Biochemist: A tryptophan on one of the target's helices stands out at this site. The target is a peptidase M15B domain-containing protein from Actinomadura, possibly just one domain of it.

Target: MRLRHHLAEDVLRGSGIRWRSTGRCSDRTITSCTSFENVRWGTIKGLVGFAESSGCEITVTGGTERGHASGPFSHWKGYKLDISPSACVDRAIKRYPSAGVRSDGARLYRSPDGTLFAREKDHWDITFR

Starting 84-residue minibinder: FDEALKALENRDKGLAKMKVGENLTLLELLMLFDQAIEKAREEAKKEGVEFDEDELEKKENKFFKKLVEAQGTPYEDVEQYFVQ

Backbone model:
């Protein structure tokens, strides 16, 4: 099931999750926007679950907008969200088992439910299955 | 005081809090839907049944539509919040 941007945004806001866009926009076709258009319900529920279990303040910086890598579980297809790193978020994720290092050097962690966290330069790239 | 209280009330009136029938918010229905889907996926896995994810998504969307209508709300009232 796929959500329109405004429902997804409202669910995140109701859970205390914030989002930001470099372009101050939510148009999915613009790379500097942050959009939740066509995001999977399971992806949004997964982030809400992580926010609740970690107790961390969460800021989303990437959603379904253009400008991300292609693939079957991509941002564009609604499987991934990017969040800002913080001491709280970093500590919470690093308690999960290491899943190795991706070819670009990103360190990987995997939660028991199969959620994959990749530490990239300026954010955590999170894949919700 | 009154402005702060009104702001709290307005936060409670978000799209996720919209009523579906008499007793459920849209968010509550989404959570019940998700629980039902998780159970169905687990039973299928135990039986060794494999699904095409695209076909499964279509069945799940049809099921959600039926859940909304079973609450007494036309699906058309919530349709605009989902990608068809």
């Amino acid at each position: 099931m796929r959500l329109r941007h405004h429902l997804a945004e409202d669910v995140l806001r109701g859970s205390g999750i914030r989002w930001r866009s470099t372009g101050r926009c939510s148009d999915r076709t613009i790379t500097s926007c942050t959009s939740f258009e066509n995001v999977r319900w399971g992806t949004i529920k997964g982030l809400v679950g992580f926010a609740e279990s970690s107790g961390c303040e969460i800021t989303v910086t990437g959603g379904t907008e253009r400008g991300h890598a292609s693939g079957p579980f991509s941002h564009w297809k609604g499987y991934k969200l990017d969040i800002s790193p913080s001491a709280c978020v970093d500590r919470a994720i690093k308690r999960y088992p290491s899943a190795g290092v991706r070819s670009d050097g990103a360190r990987l962690y995997r939660s028991p439910d199969g959620t994959l966290f990749a530490r990239e330069k300026d954010h955590w790239d999170i894949t919700f299955r | 005081f009154d402005e702060a209280l009104k702001a709290l009330e307005n936060r409670d009136k978000g799209l996720a809090k919209m009523k579906v029938g008499e007793n459920l918010t849209l968010l509550e229905l989404l959570m019940l839907f998700d629980q039902a889907i998780e159970k169905a996926r687990e039973e299928a896995k135990k039986e060794g049944v494999e699904f095409d994810e695209d076909e499964l998504e279509k069945k799940e969307n049809k099921f959600f539509k039926k859940l909304v209508e079973a609450q007494g709300t036309p699906y058309e009232d919530v349709e605009q919040y989902f990608v068809q």

How do they meet?

Structural biologist: The binder's second helix covers that tryptophan, W41, while its tail pairs backbones with the target's R2 and R4. All structures and binding effects here are computed, and none has been checked by experiment.

Biochemist: What about mutating the binder's Q80->F and F82->E?

Structural biologist: Q80 grazes the target's R4, and F82 rests against its M1, L3 and L7. Predicted binding is far weaker, with no reliable placement of the binder. A carboxylate probably suits that greasy patch poorly, though either mutation could contribute.

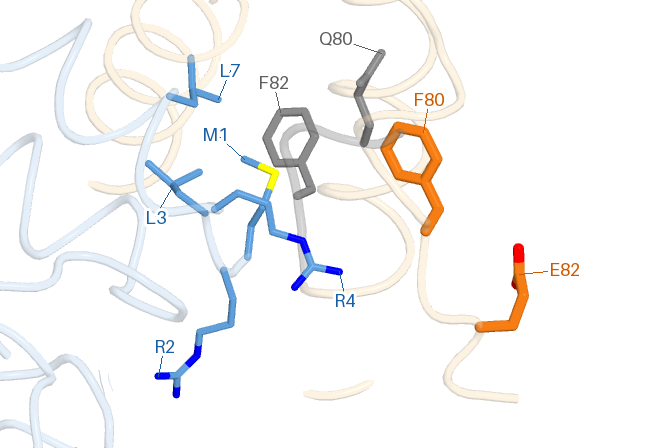
F82->E and Q80->F overlaid on the earlier pose near target M1, L3, R4 and L7, with old side chains gray, new ones orange and target residues blue. In every panel, a dashed line is a polar contact in that particular model; a bond that most other predictions lack is treated as absent in the text.

Biochemist: And L15->Y with D34->K?

Structural biologist: L15 touches the target's H6, L7 and D10, and D34 forms a salt bridge with its K45. Predicted binding is about the same. Y15 keeps H6 and a backbone hydrogen bond to D10, while K34 lies against W41 and K45. The salt bridge seems dispensable, perhaps offset by a new hydrogen bond from the binder's L30 backbone to W41.

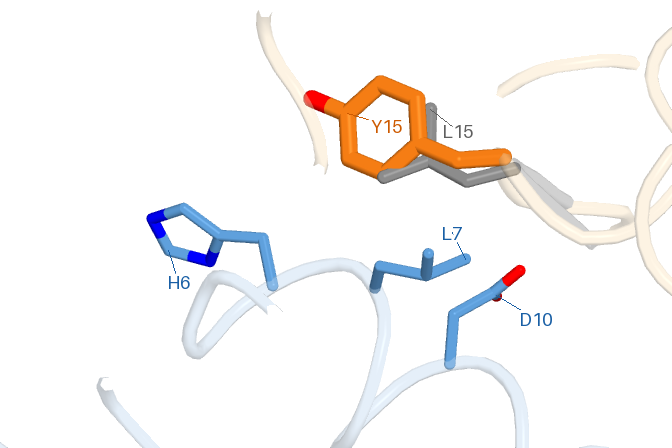
L15->Y beside target H6, L7 and D10.

Biochemist: What do L15->R and A16->P do?

Structural biologist: Both original residues hydrogen-bond to the target's D10 through their backbones. This mutant has weaker predicted binding. Both bonds vanish, and the replacements only brush D10. Proline lacks an amide hydrogen and restricts the backbone, which may disturb the loop.

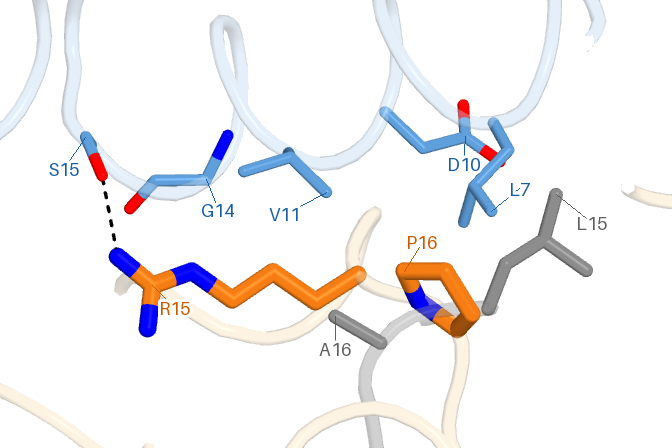
L15->R and A16->P near target L7, D10 and V11, with the old binder overlaid on the new pose.

Biochemist: How about L27->Q with F82->W?

Structural biologist: L27 contacts the target's V11 and W41, and F82 covers the M1 patch. Predicted binding comes out much weaker, and no trustworthy pose emerges. Glutamine may be too polar for its spot, tryptophan too bulky, or both.

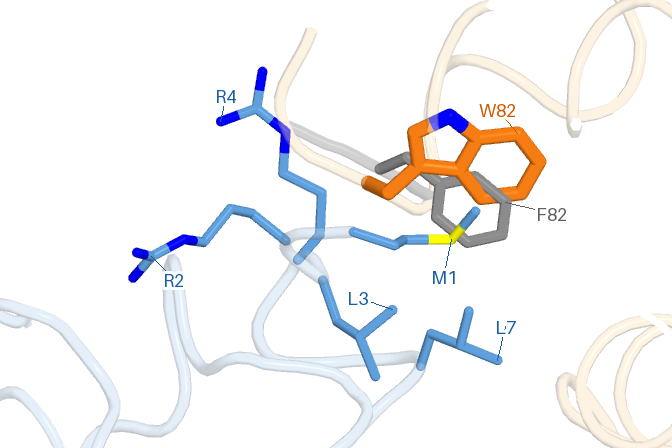
F82->W by target M1, L3 and L7.

Biochemist: And E38->Q with F64->Y?

Structural biologist: E38 makes a salt bridge to the target's K45, and F64 touches its M1. Binding is predicted to be weaker. Y64 still reaches M1, but neutral Q38 has no lasting contact. The binder's L27 also loses V11, and its E57 loses a hydrogen bond to the M1 backbone. The missing charge or the added hydroxyl could be responsible.

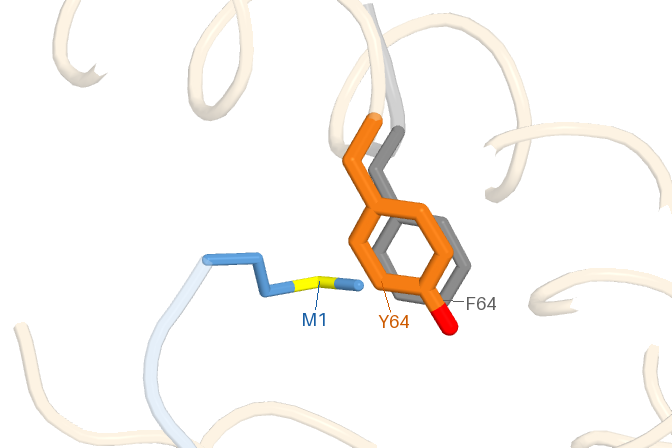
F64->Y next to target M1.

Biochemist: What happens with G14->Y and Y81->V?

Structural biologist: G14 skims the target's D10, while Y81 pairs backbones with its R4 and leans on L7. Predicted binding is far weaker, leaving no dependable pose. Valine may cover L7 poorly, or the loop may not accommodate a ring in place of glycine.

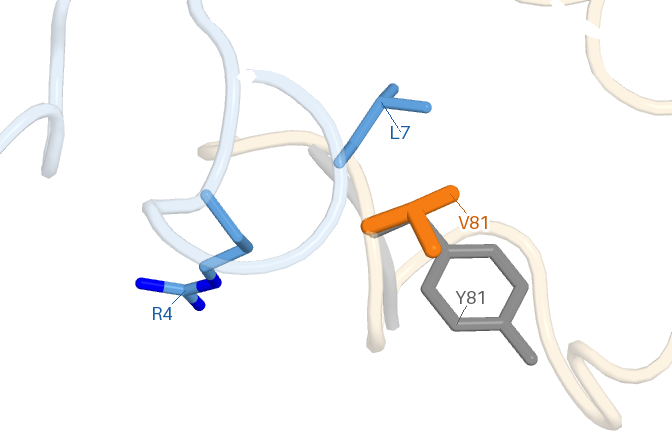
Y81->V near target R4 and L7.

Biochemist: Take E57->R with F82->K.

Structural biologist: E57 bonds to the target's M1 backbone and forms a salt bridge with R2, and F82 sits on the neighboring nonpolar patch. The prediction is much weaker binding, with the binder's position unresolved. Arginine would face a like charge, and lysine would bring charge onto a greasy surface.

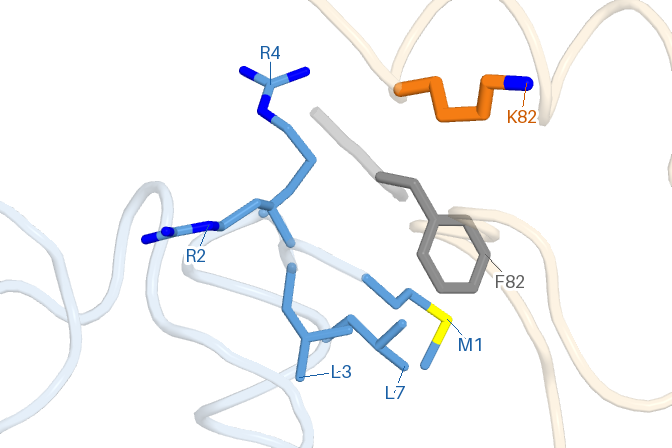
F82->K beside target M1, R2, L3 and L7.

Biochemist: And M31->L with F64->Q?

Structural biologist: M31 lies against the target's W41, and F64 against its M1. Again predicted binding is far weaker, without a credible pose. Losing the ring beside M1 is a plausible cause, though branched leucine may also fit W41 less well than flexible methionine.

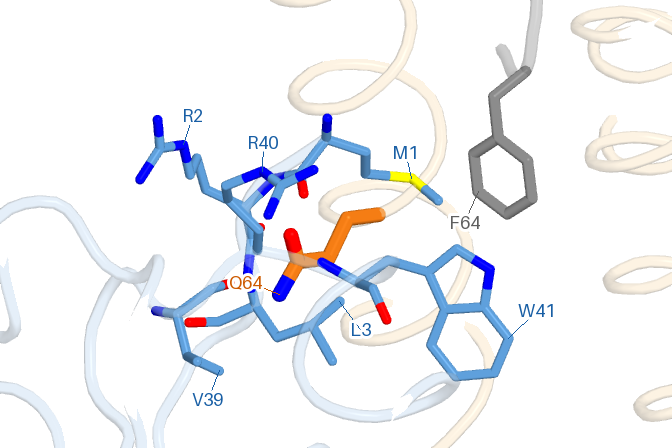
F64->Q overlaid on the earlier pose, near target M1 and W41.

Biochemist: What if F82->W is paired with E57->A?

Structural biologist: Those mutations replace the ring over the target's M1, L3 and L7 and the acid facing its R2. Predicted binding is weaker. W82 keeps M1 and L3 but misses L7, and A57 hardly reaches R2, though the binder's E60 takes over the bond to M1. Since tryptophan permits a pose here, L27->Q may have contributed to the earlier, larger loss.

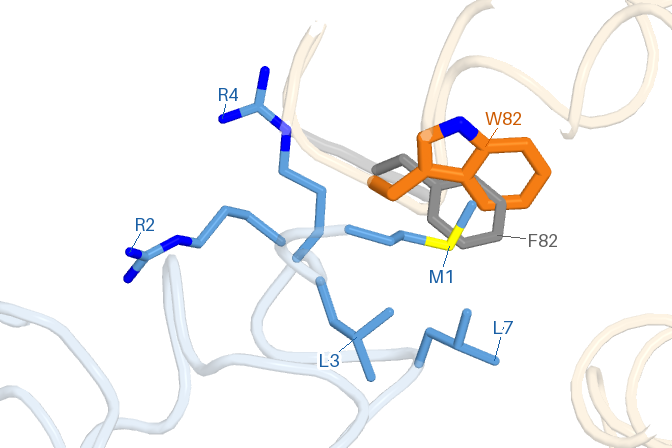
F82->W with target M1, R2, L3 and L7.

Biochemist: How do G14->A and L15->F fare?

Structural biologist: G14 is at the fringe of the target's D10, and L15 touches H6, L7 and D10. Weaker binding is predicted, so the starting design remains the running best. F15 retains leucine's contacts and A14 settles against D10, but the binder's E57 loses its bond to M1. The local contacts don't explain the loss.

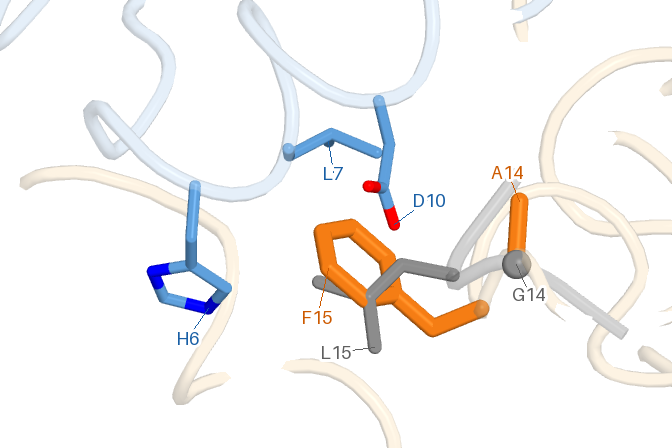
L15->F and G14->A by target H6, L7 and D10.

Biochemist: And D34->S with F82->I?

Structural biologist: D34 pairs with the target's K45, and F82 spans its M1, L3 and L7. Predicted binding is stronger, and this mutant becomes the running best. S34 hydrogen-bonds to W41, as does the binder's L30 backbone. I82 touches only M1, while the binder's V83 picks up L3. Smaller side chains may let the surfaces settle together, but neither mutation can be credited alone.

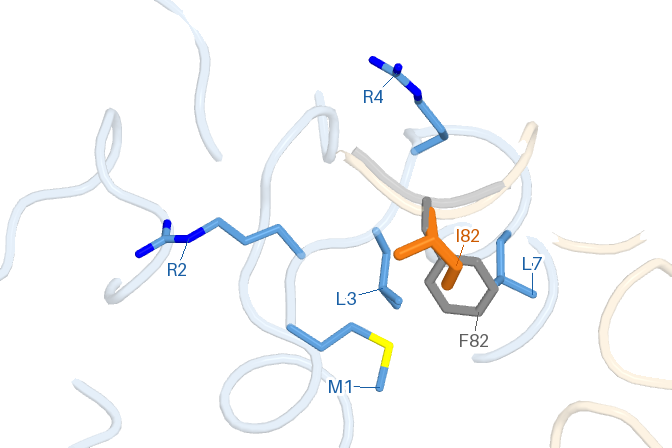
F82->I near target M1, L3 and L7.

Biochemist: On that background, what about E9->K and Q80->K?

Structural biologist: E9 has no persistent target contact, and Q80 only grazes the target's R4. Binding is predicted to be stronger, so both mutations join the running best. K9 stays clear of the target and K80 still just skims R4, so the contacts offer no explanation.

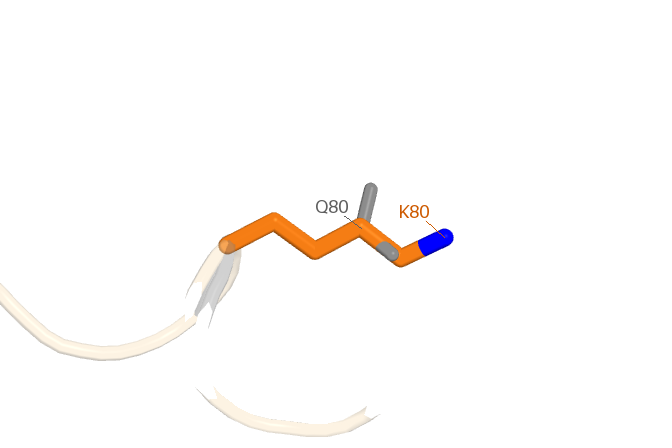
Q80->K, with no target residue close enough to be drawn.

Biochemist: What about Y81->D with I82->F?

Structural biologist: Y81 engages the target's R4 and L7, and I82 its M1. Predicted binding is far weaker. D81 keeps the backbone pairing and L7 contact, while F82 regains L3 and L7 and bonds to R4 through its backbone. Despite those additions, charge beside L7 may be costly, or restoring phenylalanine may undo an earlier gain.

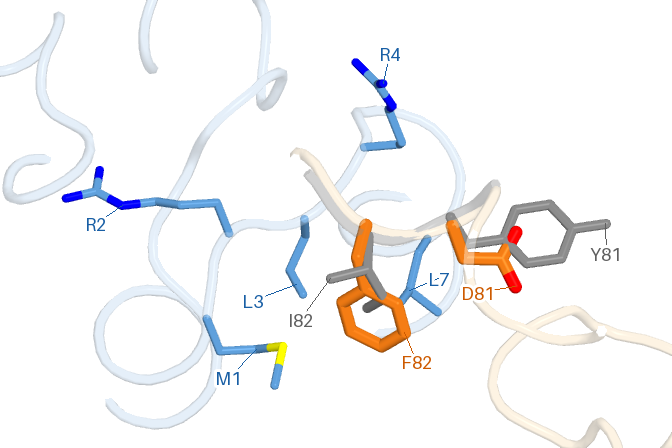
I82->F and Y81->D beside target M1, L3, R4 and L7.

Biochemist: And K13->G with L15->E?

Structural biologist: K13 makes no regular target contact, while L15 lies against the target's H6, L7 and D10. This gives stronger predicted binding and a new running best. E15 retains only the backbone bond to D10, A16 loses its own, and G13 brushes the target's D10, R13 and G14. The binder's F1, A4 and L8 now reach the target's K45, E52 and G14, respectively. Perhaps a more flexible loop lets the first helix dock.

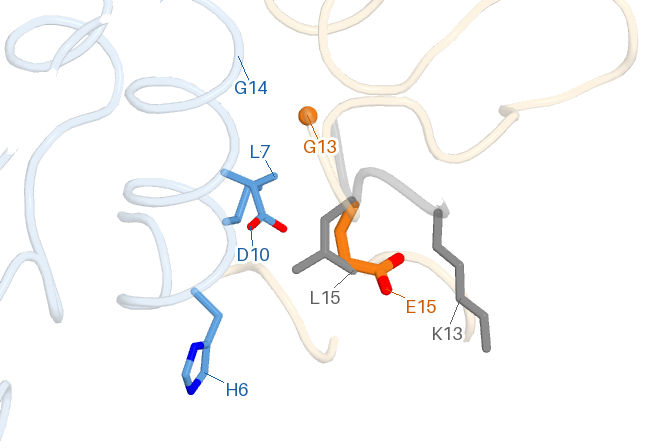
L15->E and K13->G near target H6, L7, D10 and G14.

Biochemist: What comes of E3->K with T73->I?

Structural biologist: E3 touches the target's E52, and T73 makes no consistent target contact. Predicted binding is much weaker. K3 still touches E52 and I73 stays off the target, but the binder's R11 loses the target's S15, D12 its salt bridge to R13, and E57 its bond to M1. That spread suggests a wider shift in the binder.

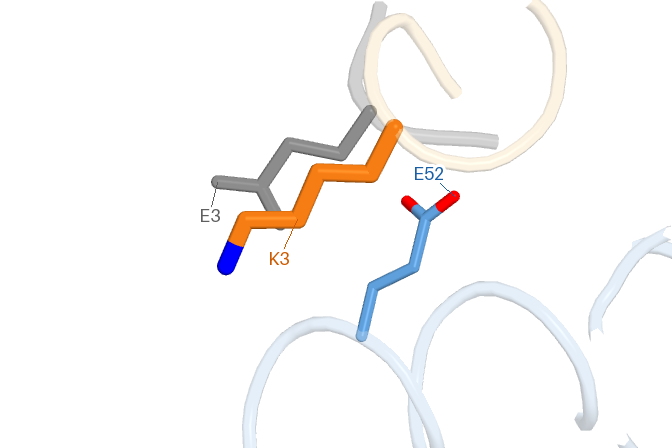
E3->K next to target E52.

Biochemist: And E3->K with R41->K?

Structural biologist: E3 again starts against the target's E52, and the binder's R41 has no stable target contact. Predicted binding is essentially unchanged, so the running best stays. K3 adds a backbone bond to E52, while the binder's E57 loses its bond to M1. Lysine seems tolerable at position 3, which points to T73->I in the previous mutant, perhaps through an effect on its loop.

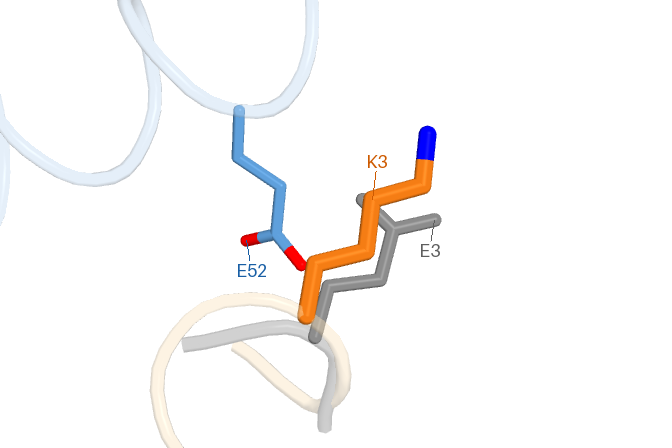
E3->K facing target E52.

Biochemist: Which design comes out best overall?

Structural biologist: The one carrying E9->K, K13->G, L15->E, D34->S, Q80->K and F82->I. Its predicted binding is far stronger than the starting design's, and its interface is modeled with confidence.

Final sequence: FDEALKALKNRDGGEAKMKVGENLTLLELLMLFSQAIEKAREEAKKEGVEFDEDELEKKENKFFKKLVEAQGTPYEDVEKYIVQ

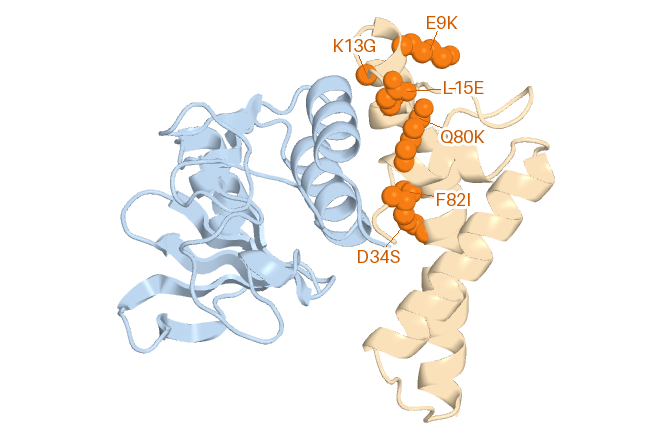
The final complex, with the target pale blue, the binder pale orange and side chains that differ from the start as orange spheres.

Biochemist: So what does this target want from a binder?

Structural biologist: The predictions favor nonpolar cover for the target's M1 and W41, supplied by the binder's L27, L30, M31, F33, F64 and I82. They favor a small hydrogen-bonding residue at binder position 34, and acids at 38 and 57 facing the target's K45 and R2. The binder's Y81 and V83 pair backbones with the target's R4 and R2, with the tyrosine ring against L7. Glycine at 13 with glutamate at 15 accompanies a broader interface, where the binder's F1 covers the target's K45, V48 and G49, and its D12 pairs with R13.

Because the mutations come in pairs, individual preferences remain inferences. The predictions argue against charge or tryptophan at binder position 82, glutamine at 27 or 64, losing the ring at 81, proline at 16 and isoleucine at 73. Extra contacts alone don't ensure stronger predicted binding.